Engineer: How can a small protein bury a patch of exposed hydrophobic side chains while accommodating the lysines, glutamates and polar backbone around them? That is the problem posed by this site on a DinB-like domain-containing protein from the Bacteroidota/Chlorobiota group.

The target sequence is: MTKYQLIETFVKNHQILIDYIDQLEKEGYLYTQGGKWTAGQQLHHVGSTIVPFTKALVSKEYLVQKFGDLDRSTWSYQTVLDNYAKTSLKAPEQFLPPAEVSFEQKETIITSLHSDLKKISALLELYEEDELDLLVIPHPLLGKMNIREIFYLMGYHPIHHLKQIKTLLNNYEV

The starting minibinder, 79 residues long, is: GEEESFSSFDAFDEFFWNMSLPELIKDLEEILDKLLEKNGNGNSPPIRSLKKFVDFLKEYYGDNEEFKEFYERFMKKIQ

Analyst: Every structure here, and every verdict on whether binding rises, falls or holds, is computed rather than measured.

Engineer: Binder Phe9 sits in a loop against target His139 and Pro140. Is Phe9→Lys tolerated without loss of affinity?

Analyst: No, predicted affinity drops, and the variant has no reliable bound arrangement. A flexible, charged lysine is probably a poor substitute for a flat phenyl group against those target rings.

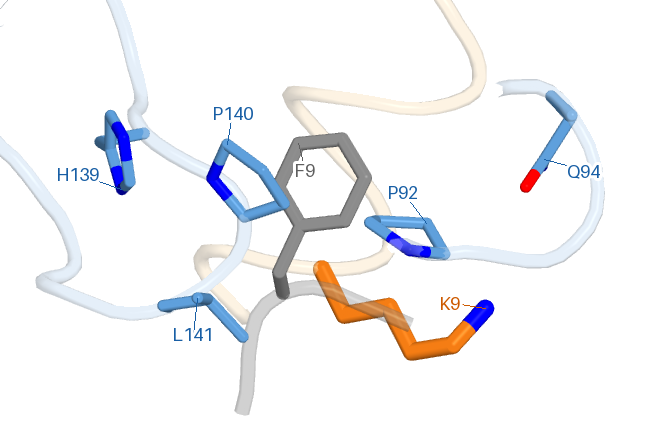
Binder Phe9→Lys is shown with the old side chain in gray, the new one in orange, and target residues including His139 and Pro140 in blue. The close-ups each come from a single predicted structure, whose polar contacts are dashed; the discussion ignores those that don't recur across predictions.

Engineer: Leu35, in the binder's first helix, rests on target Glu61. Does the Leu35→Gln variant hold on to the target more tightly?

Analyst: Seemingly not; its modelled grip loosens and its placement becomes uncertain. Even glutamate has a hydrocarbon stem, which leucine may cover better than a polar amide does.

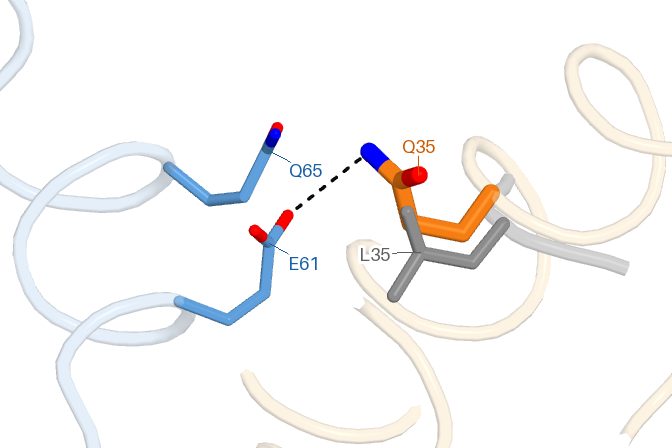
Binder Leu35→Gln is shown with target Glu61 and Gln65.

Engineer: On the same helix, Ile31 lies against target Tyr62 and Gln65. In which direction does Ile31→Gln push binding?

Analyst: Downward, by prediction, with no dependable picture of the new contacts. The likely cost is the loss of a branched, nonpolar surface beside the tyrosine ring.

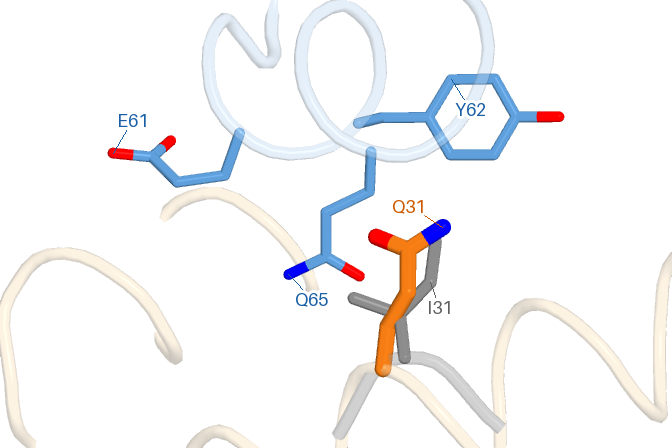
Binder Ile31→Gln appears beside target Glu61, Tyr62 and Gln65.

Engineer: Phe53, in the binder's second helix, contacts target Val58, Ser59 and Tyr62. Does Phe53→Pro bring about stronger binding than that of the best design so far?

Analyst: No, computed binding weakens, and no convincing complex emerges. Proline removes the aromatic ring and a backbone hydrogen-bond donor, so both the packing and the helix could suffer.

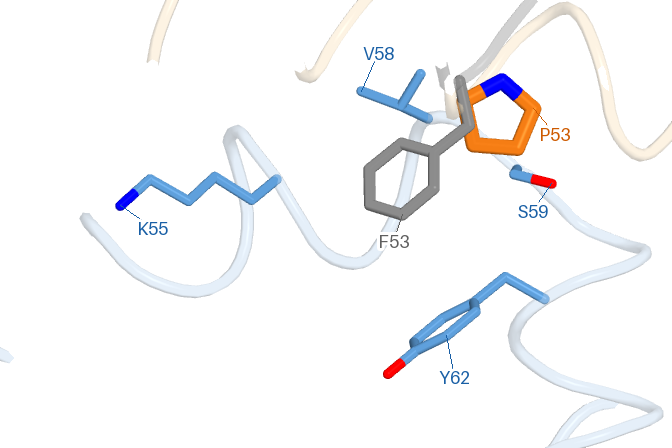
Binder Phe53→Pro is overlaid on the earlier pose, near target Val58, Ser59 and Tyr62.

Engineer: Binder loop residue Phe6 touches target Leu141. In the first helix, Asp27 forms a salt bridge with target Lys66, and Leu28 meets target Tyr62. What is the expected outcome of combining Phe6→Met, Asp27→Gln and Leu28→Met?

Analyst: Diminished binding is expected, and the binder cannot be placed with confidence. Neutral glutamine cannot keep the salt bridge, and the methionines add flexibility, but no single mutation can be blamed.

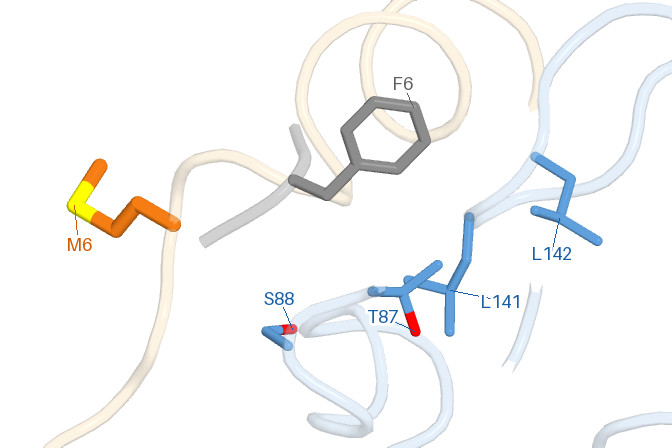
Binder Phe6→Met is overlaid on the earlier pose, near target Leu141 and Leu142.

Engineer: Binder Phe16, in the loop, leans on target Tyr62. Is Phe16→Tyr tolerated without loss of affinity?

Analyst: Yes, with predicted affinity about unchanged. The new tyrosine only grazes target Ala56, and binder Leu35 loses contact with target Glu61. The contacts don't explain why this costs so little. The starting design remains the best so far.

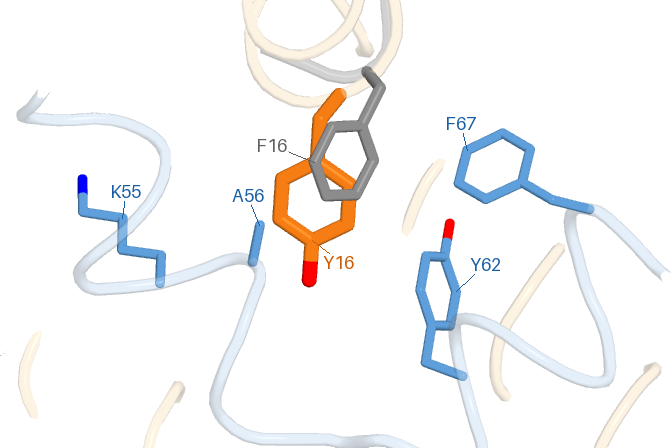
Binder Phe16→Tyr is shown among target Lys55, Ala56, Tyr62 and Phe67.

Engineer: Back to binder Phe53, over target Val58, Ser59 and Tyr62. Does the Phe53→Val variant hold on more tightly?

Analyst: Seemingly not; its predicted grip loosens, leaving its contacts unresolved. Valine is hydrophobic, but it may be too short to span this patch, and its branching next to the backbone is less favorable in a helix.

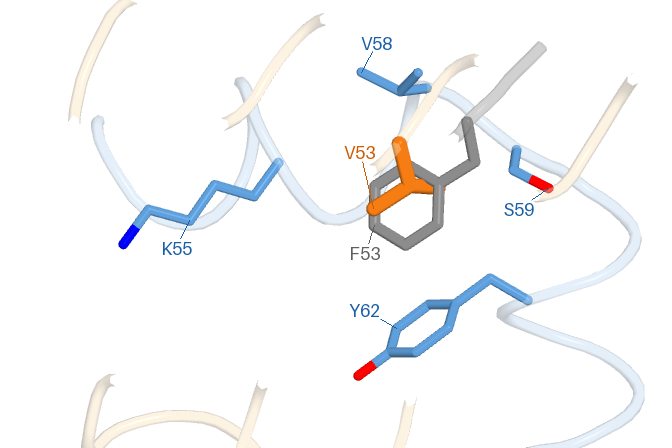
Binder Phe53→Val appears with target Lys55, Val58, Ser59 and Tyr62.

Engineer: In which direction does Phe53→Asn, replacing that same ring on that same patch, push binding?

Analyst: Downward in the predictions, again without a trustworthy complex. Asparagine is short and polar. Together with proline and valine, it suggests that this position needs nonpolar reach from a residue comfortable in a helix.

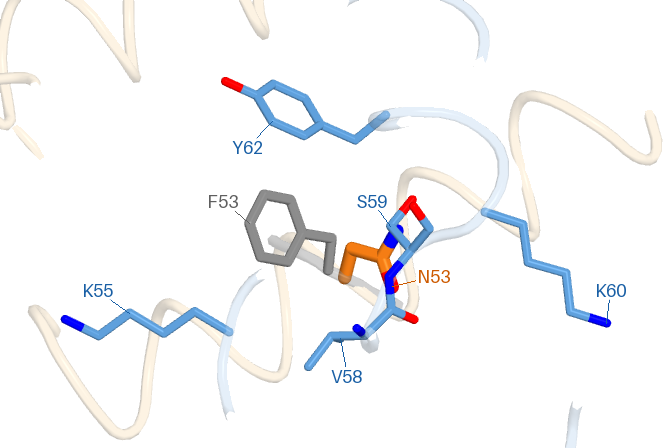
Binder Phe53→Asn is overlaid on the earlier pose, beside target Val58, Ser59 and Tyr62.

Engineer: Binder Ile31 covers part of target Tyr62 and Gln65. Does Ile31→Arg bring about stronger binding than that of the best design so far?

Analyst: No, modelled binding weakens, and where the variant sits is unclear. Arginine's charge may be unwelcome near target Lys66, but since neutral glutamine also does worse, losing compact hydrophobic packing is the simpler inference.

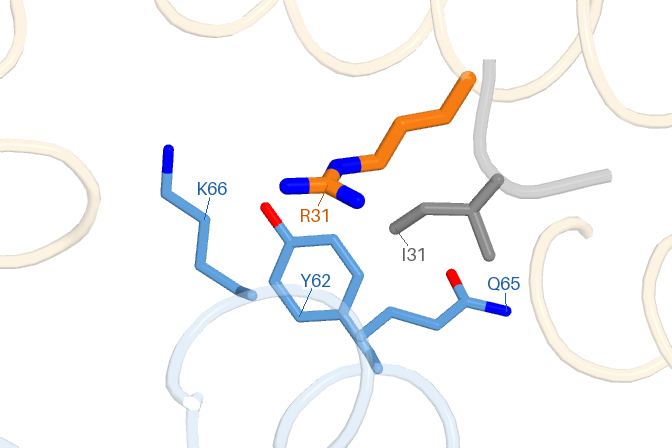
Binder Ile31→Arg is shown with target Tyr62, Gln65 and Lys66.

Engineer: In the binder, loop residue Ser5 has no consistent partner, Phe16 touches target Tyr62, and Asp27 pairs with target Lys66. What is the expected outcome of Ser5→Arg, Phe16→Met and Asp27→Thr together?

Analyst: Probably diminished binding, as computed, with no reliable geometry to inspect. Both combinations that remove binder Asp27 fare worse, which hints that its salt bridge matters, though neither isolates it.

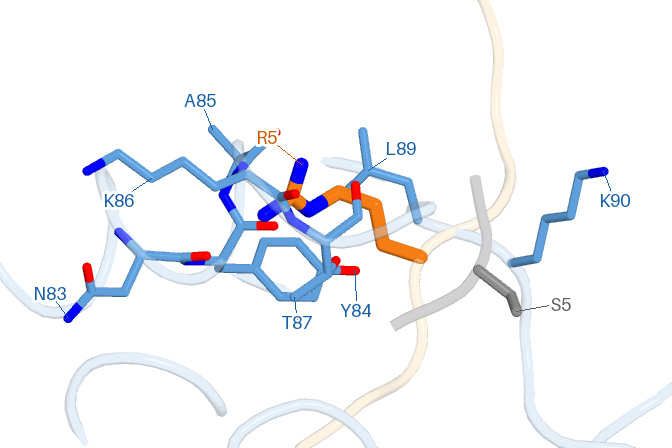
Binder Ser5→Arg is overlaid on the earlier pose, near target Tyr84, Lys86, Thr87 and Lys90.

Engineer: Ser49, in the binder's second helix, just brushes target Ser59, Lys60 and Glu61. Is Ser49→Asp tolerated without loss of affinity?

Analyst: Yes, and predicted affinity even improves greatly. The binder shifts, and the aspartate nestles against those residues, hydrogen-bonding to target Ser59 and to the backbone of Lys60 and Glu61. A target helix begins here, and a helix's first turn has backbone NH groups lacking their usual partners. A carboxylate probably caps them better than serine can, despite the nearby glutamate. This variant becomes the best design so far.

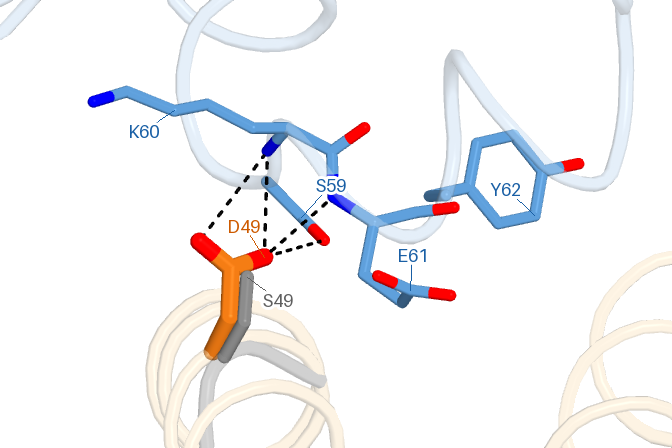
Binder Ser49→Asp appears with target Ser59, Lys60, Glu61 and Tyr62.

Engineer: With Asp49 carried forward, binder loop residue Met19 makes only glancing contact with target Tyr62 and Lys66. Does the Met19→Gln variant hold on more tightly?

Analyst: Seemingly not; its modelled grip stays similar. Glutamine skims the same residues, so the position is probably too peripheral for polarity to matter much. Target Tyr62 gains packing from binder Leu50 but loses a hydrogen bond from binder Asp27. The methionine stays.

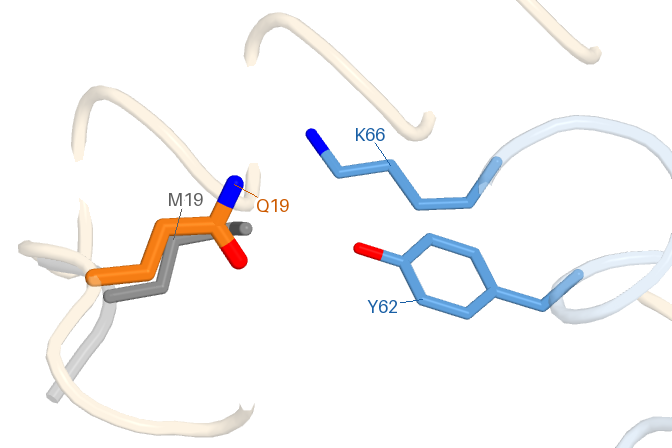
Binder Met19→Gln is shown beside target Tyr62 and Lys66.

Engineer: Phe56, in the binder's second helix, rests on target Lys55 and Val58. In which direction does Phe56→Leu push binding?

Analyst: Upward, by prediction. Leucine keeps the same partners. Elsewhere, binder Asp49 adds a backbone hydrogen bond to target Ser59 and binder Leu50 meets target Tyr62, while binder Phe53 leaves target Val58. The benefit may come from how the whole helix settles. Leu56 joins Asp49 in the best design so far.

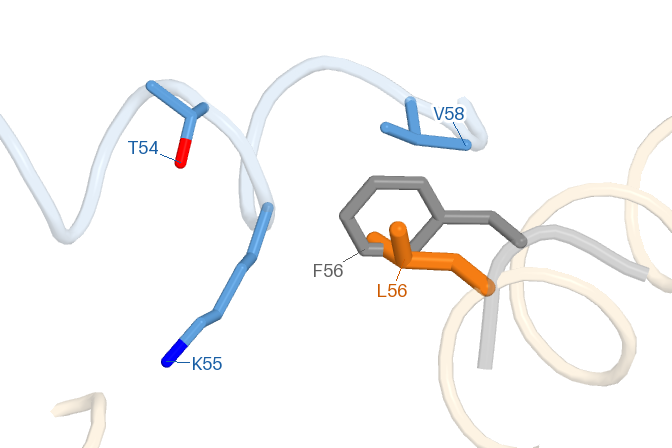
Binder Phe56→Leu appears with target Thr54, Lys55 and Val58.

Engineer: In this design, binder Phe6 no longer has a lasting target contact. What is the expected outcome of Phe6→Leu?

Analyst: Binding is expected to stay about the same. Leucine reaches target Trp37 and His161, but contacts from a possibly mobile loop may gain little once the cost of ordering it is paid. The mutation is not kept.

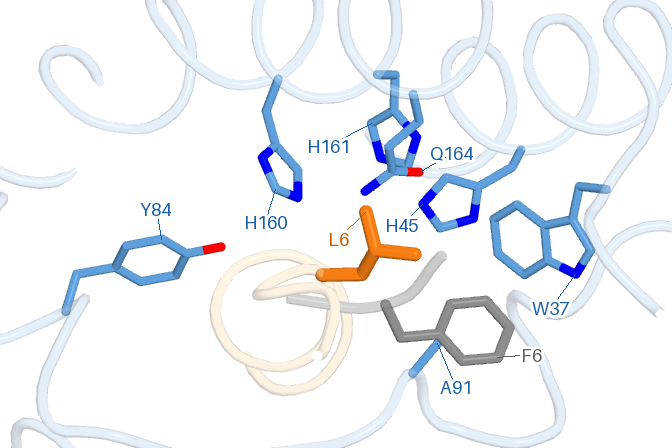
Binder Phe6→Leu is shown among target residues including Trp37, His160 and His161.

Engineer: Binder Glu3, in the loop, has no regular contact with the target. Binder Phe53 now touches target Ser59 and Tyr62, and binder Leu56 touches target Lys55 and Val58. Do Glu3→Arg, Phe53→Leu and Leu56→Tyr together bring about stronger binding than that of the best design so far?

Analyst: Yes, stronger binding is predicted, and all three are carried forward. The binder repositions, with its Arg3 still unengaged, its Leu53 covering target Val58, Ser59 and Tyr62, and its Tyr56 spanning target Thr54, Lys55 and Val58. Binder Phe15 picks up target Pro138 and binder Trp17 picks up target Phe53 and Phe95, while binder Tyr60 leaves target Lys55.

Leucine plausibly offers the reach and helix compatibility that proline, valine and asparagine lack at position 53. Tyrosine's presence also suggests that position 56 doesn't simply need to be small. The credit, however, belongs to the combination.

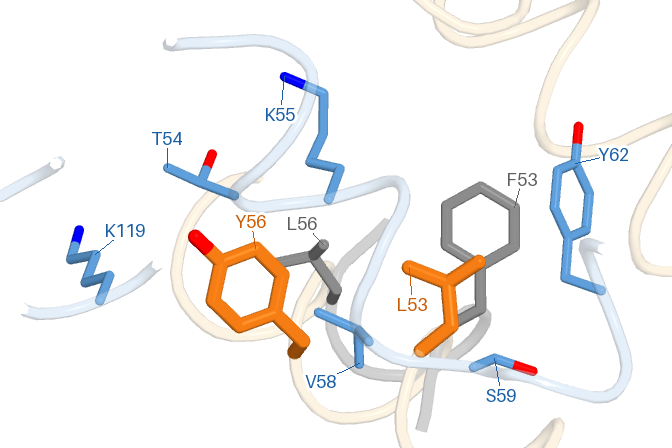
Binder Phe53→Leu and Leu56→Tyr appear with target Thr54, Lys55, Val58, Ser59 and Tyr62.

Engineer: Leu57, in the binder's second helix, lies against target Lys55. Does the Leu57→His variant hold on more tightly?

Analyst: Seemingly not; its computed grip stays similar. Histidine keeps the lysine contact as the binder moves. Binder Phe12 gains target Pro140, and binder Phe15 trades target Pro138 for Tyr62 and Phe67. Meanwhile binder Trp17 loses target Phe53, and binder Leu24 loses target Tyr62. These changes may roughly cancel, and the leucine is retained.

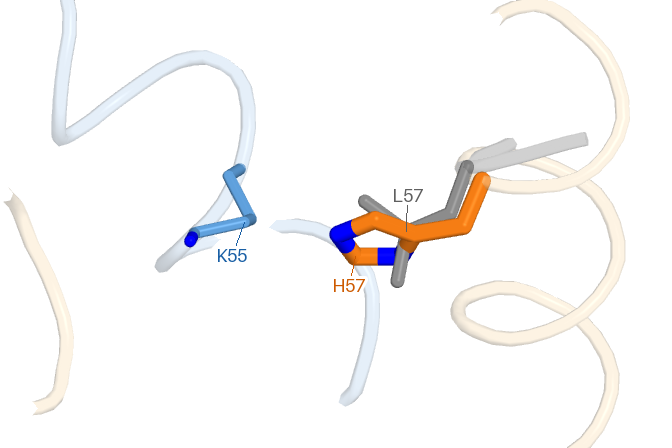
Binder Leu57→His is shown beside target Lys55.

Engineer: Binder Phe16 now sits against target Lys55, Ala56, Tyr62 and Phe67. In which direction does Phe16→Val push binding?

Analyst: Nowhere much; predicted binding stays put. The complex rearranges, leaving valine in faint contact with target Pro52. Since tyrosine is also tolerated here in the starting design, the loop may adapt to different side chains. The phenylalanine stays.

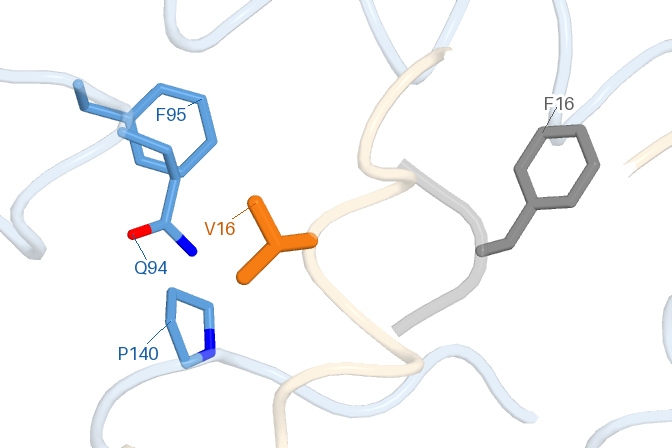
Binder Phe16→Val is shown with the old binder laid onto the new pose, near target Gln94, Phe95 and Pro140.

Engineer: Which design is best overall?

Analyst: The one that differs from the start by Glu3→Arg, Ser49→Asp, Phe53→Leu and Phe56→Tyr. It is predicted to bind far better than the starting design, and its interface is modelled with confidence.

Its sequence is: GERESFSSFDAFDEFFWNMSLPELIKDLEEILDKLLEKNGNGNSPPIRDLKKLVDYLKEYYGDNEEFKEFYERFMKKIQ

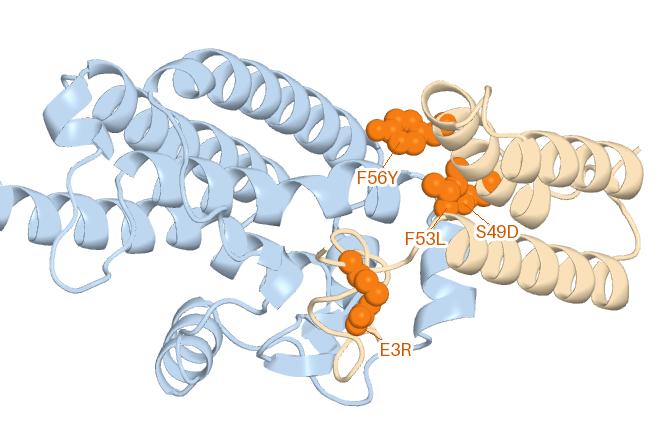
The whole final complex is shown with the target in pale blue, the binder in pale orange, and side chains that differ from the start as orange spheres.

Engineer: What does this target want from a binder?

Analyst: The predictions most clearly favor an aspartate at binder position 49, hydrogen-bonding to target Ser59 and the backbone of Lys60 and Glu61. Around it they favor hydrophobic packing: binder Ile31 on target Tyr62 and Gln65, binder Leu35 on target Glu61, and leucine or phenylalanine at binder position 53. At position 56, facing target Lys55 and Val58, leucine beats phenylalanine, and tyrosine features in the best combination.

Binder Asp27 seems worth keeping opposite target Lys66, although that evidence comes from combined mutations. The binder's aromatic loop extends the interface, with Phe9 ending up on target Pro92 and Gln94, and binder Phe15 and Trp17 meeting around target Pro140, though only Phe9 among these is tested by mutation. The single substitutions at binder positions 6, 16, 19 and 57 make little predicted difference.

The predictions argue against lysine at 9, glutamine or arginine at 31, glutamine at 35, and proline, valine or asparagine at 53. They favor keeping those packing surfaces nonpolar and well filled, and placing charge where the target offers it a specific partner.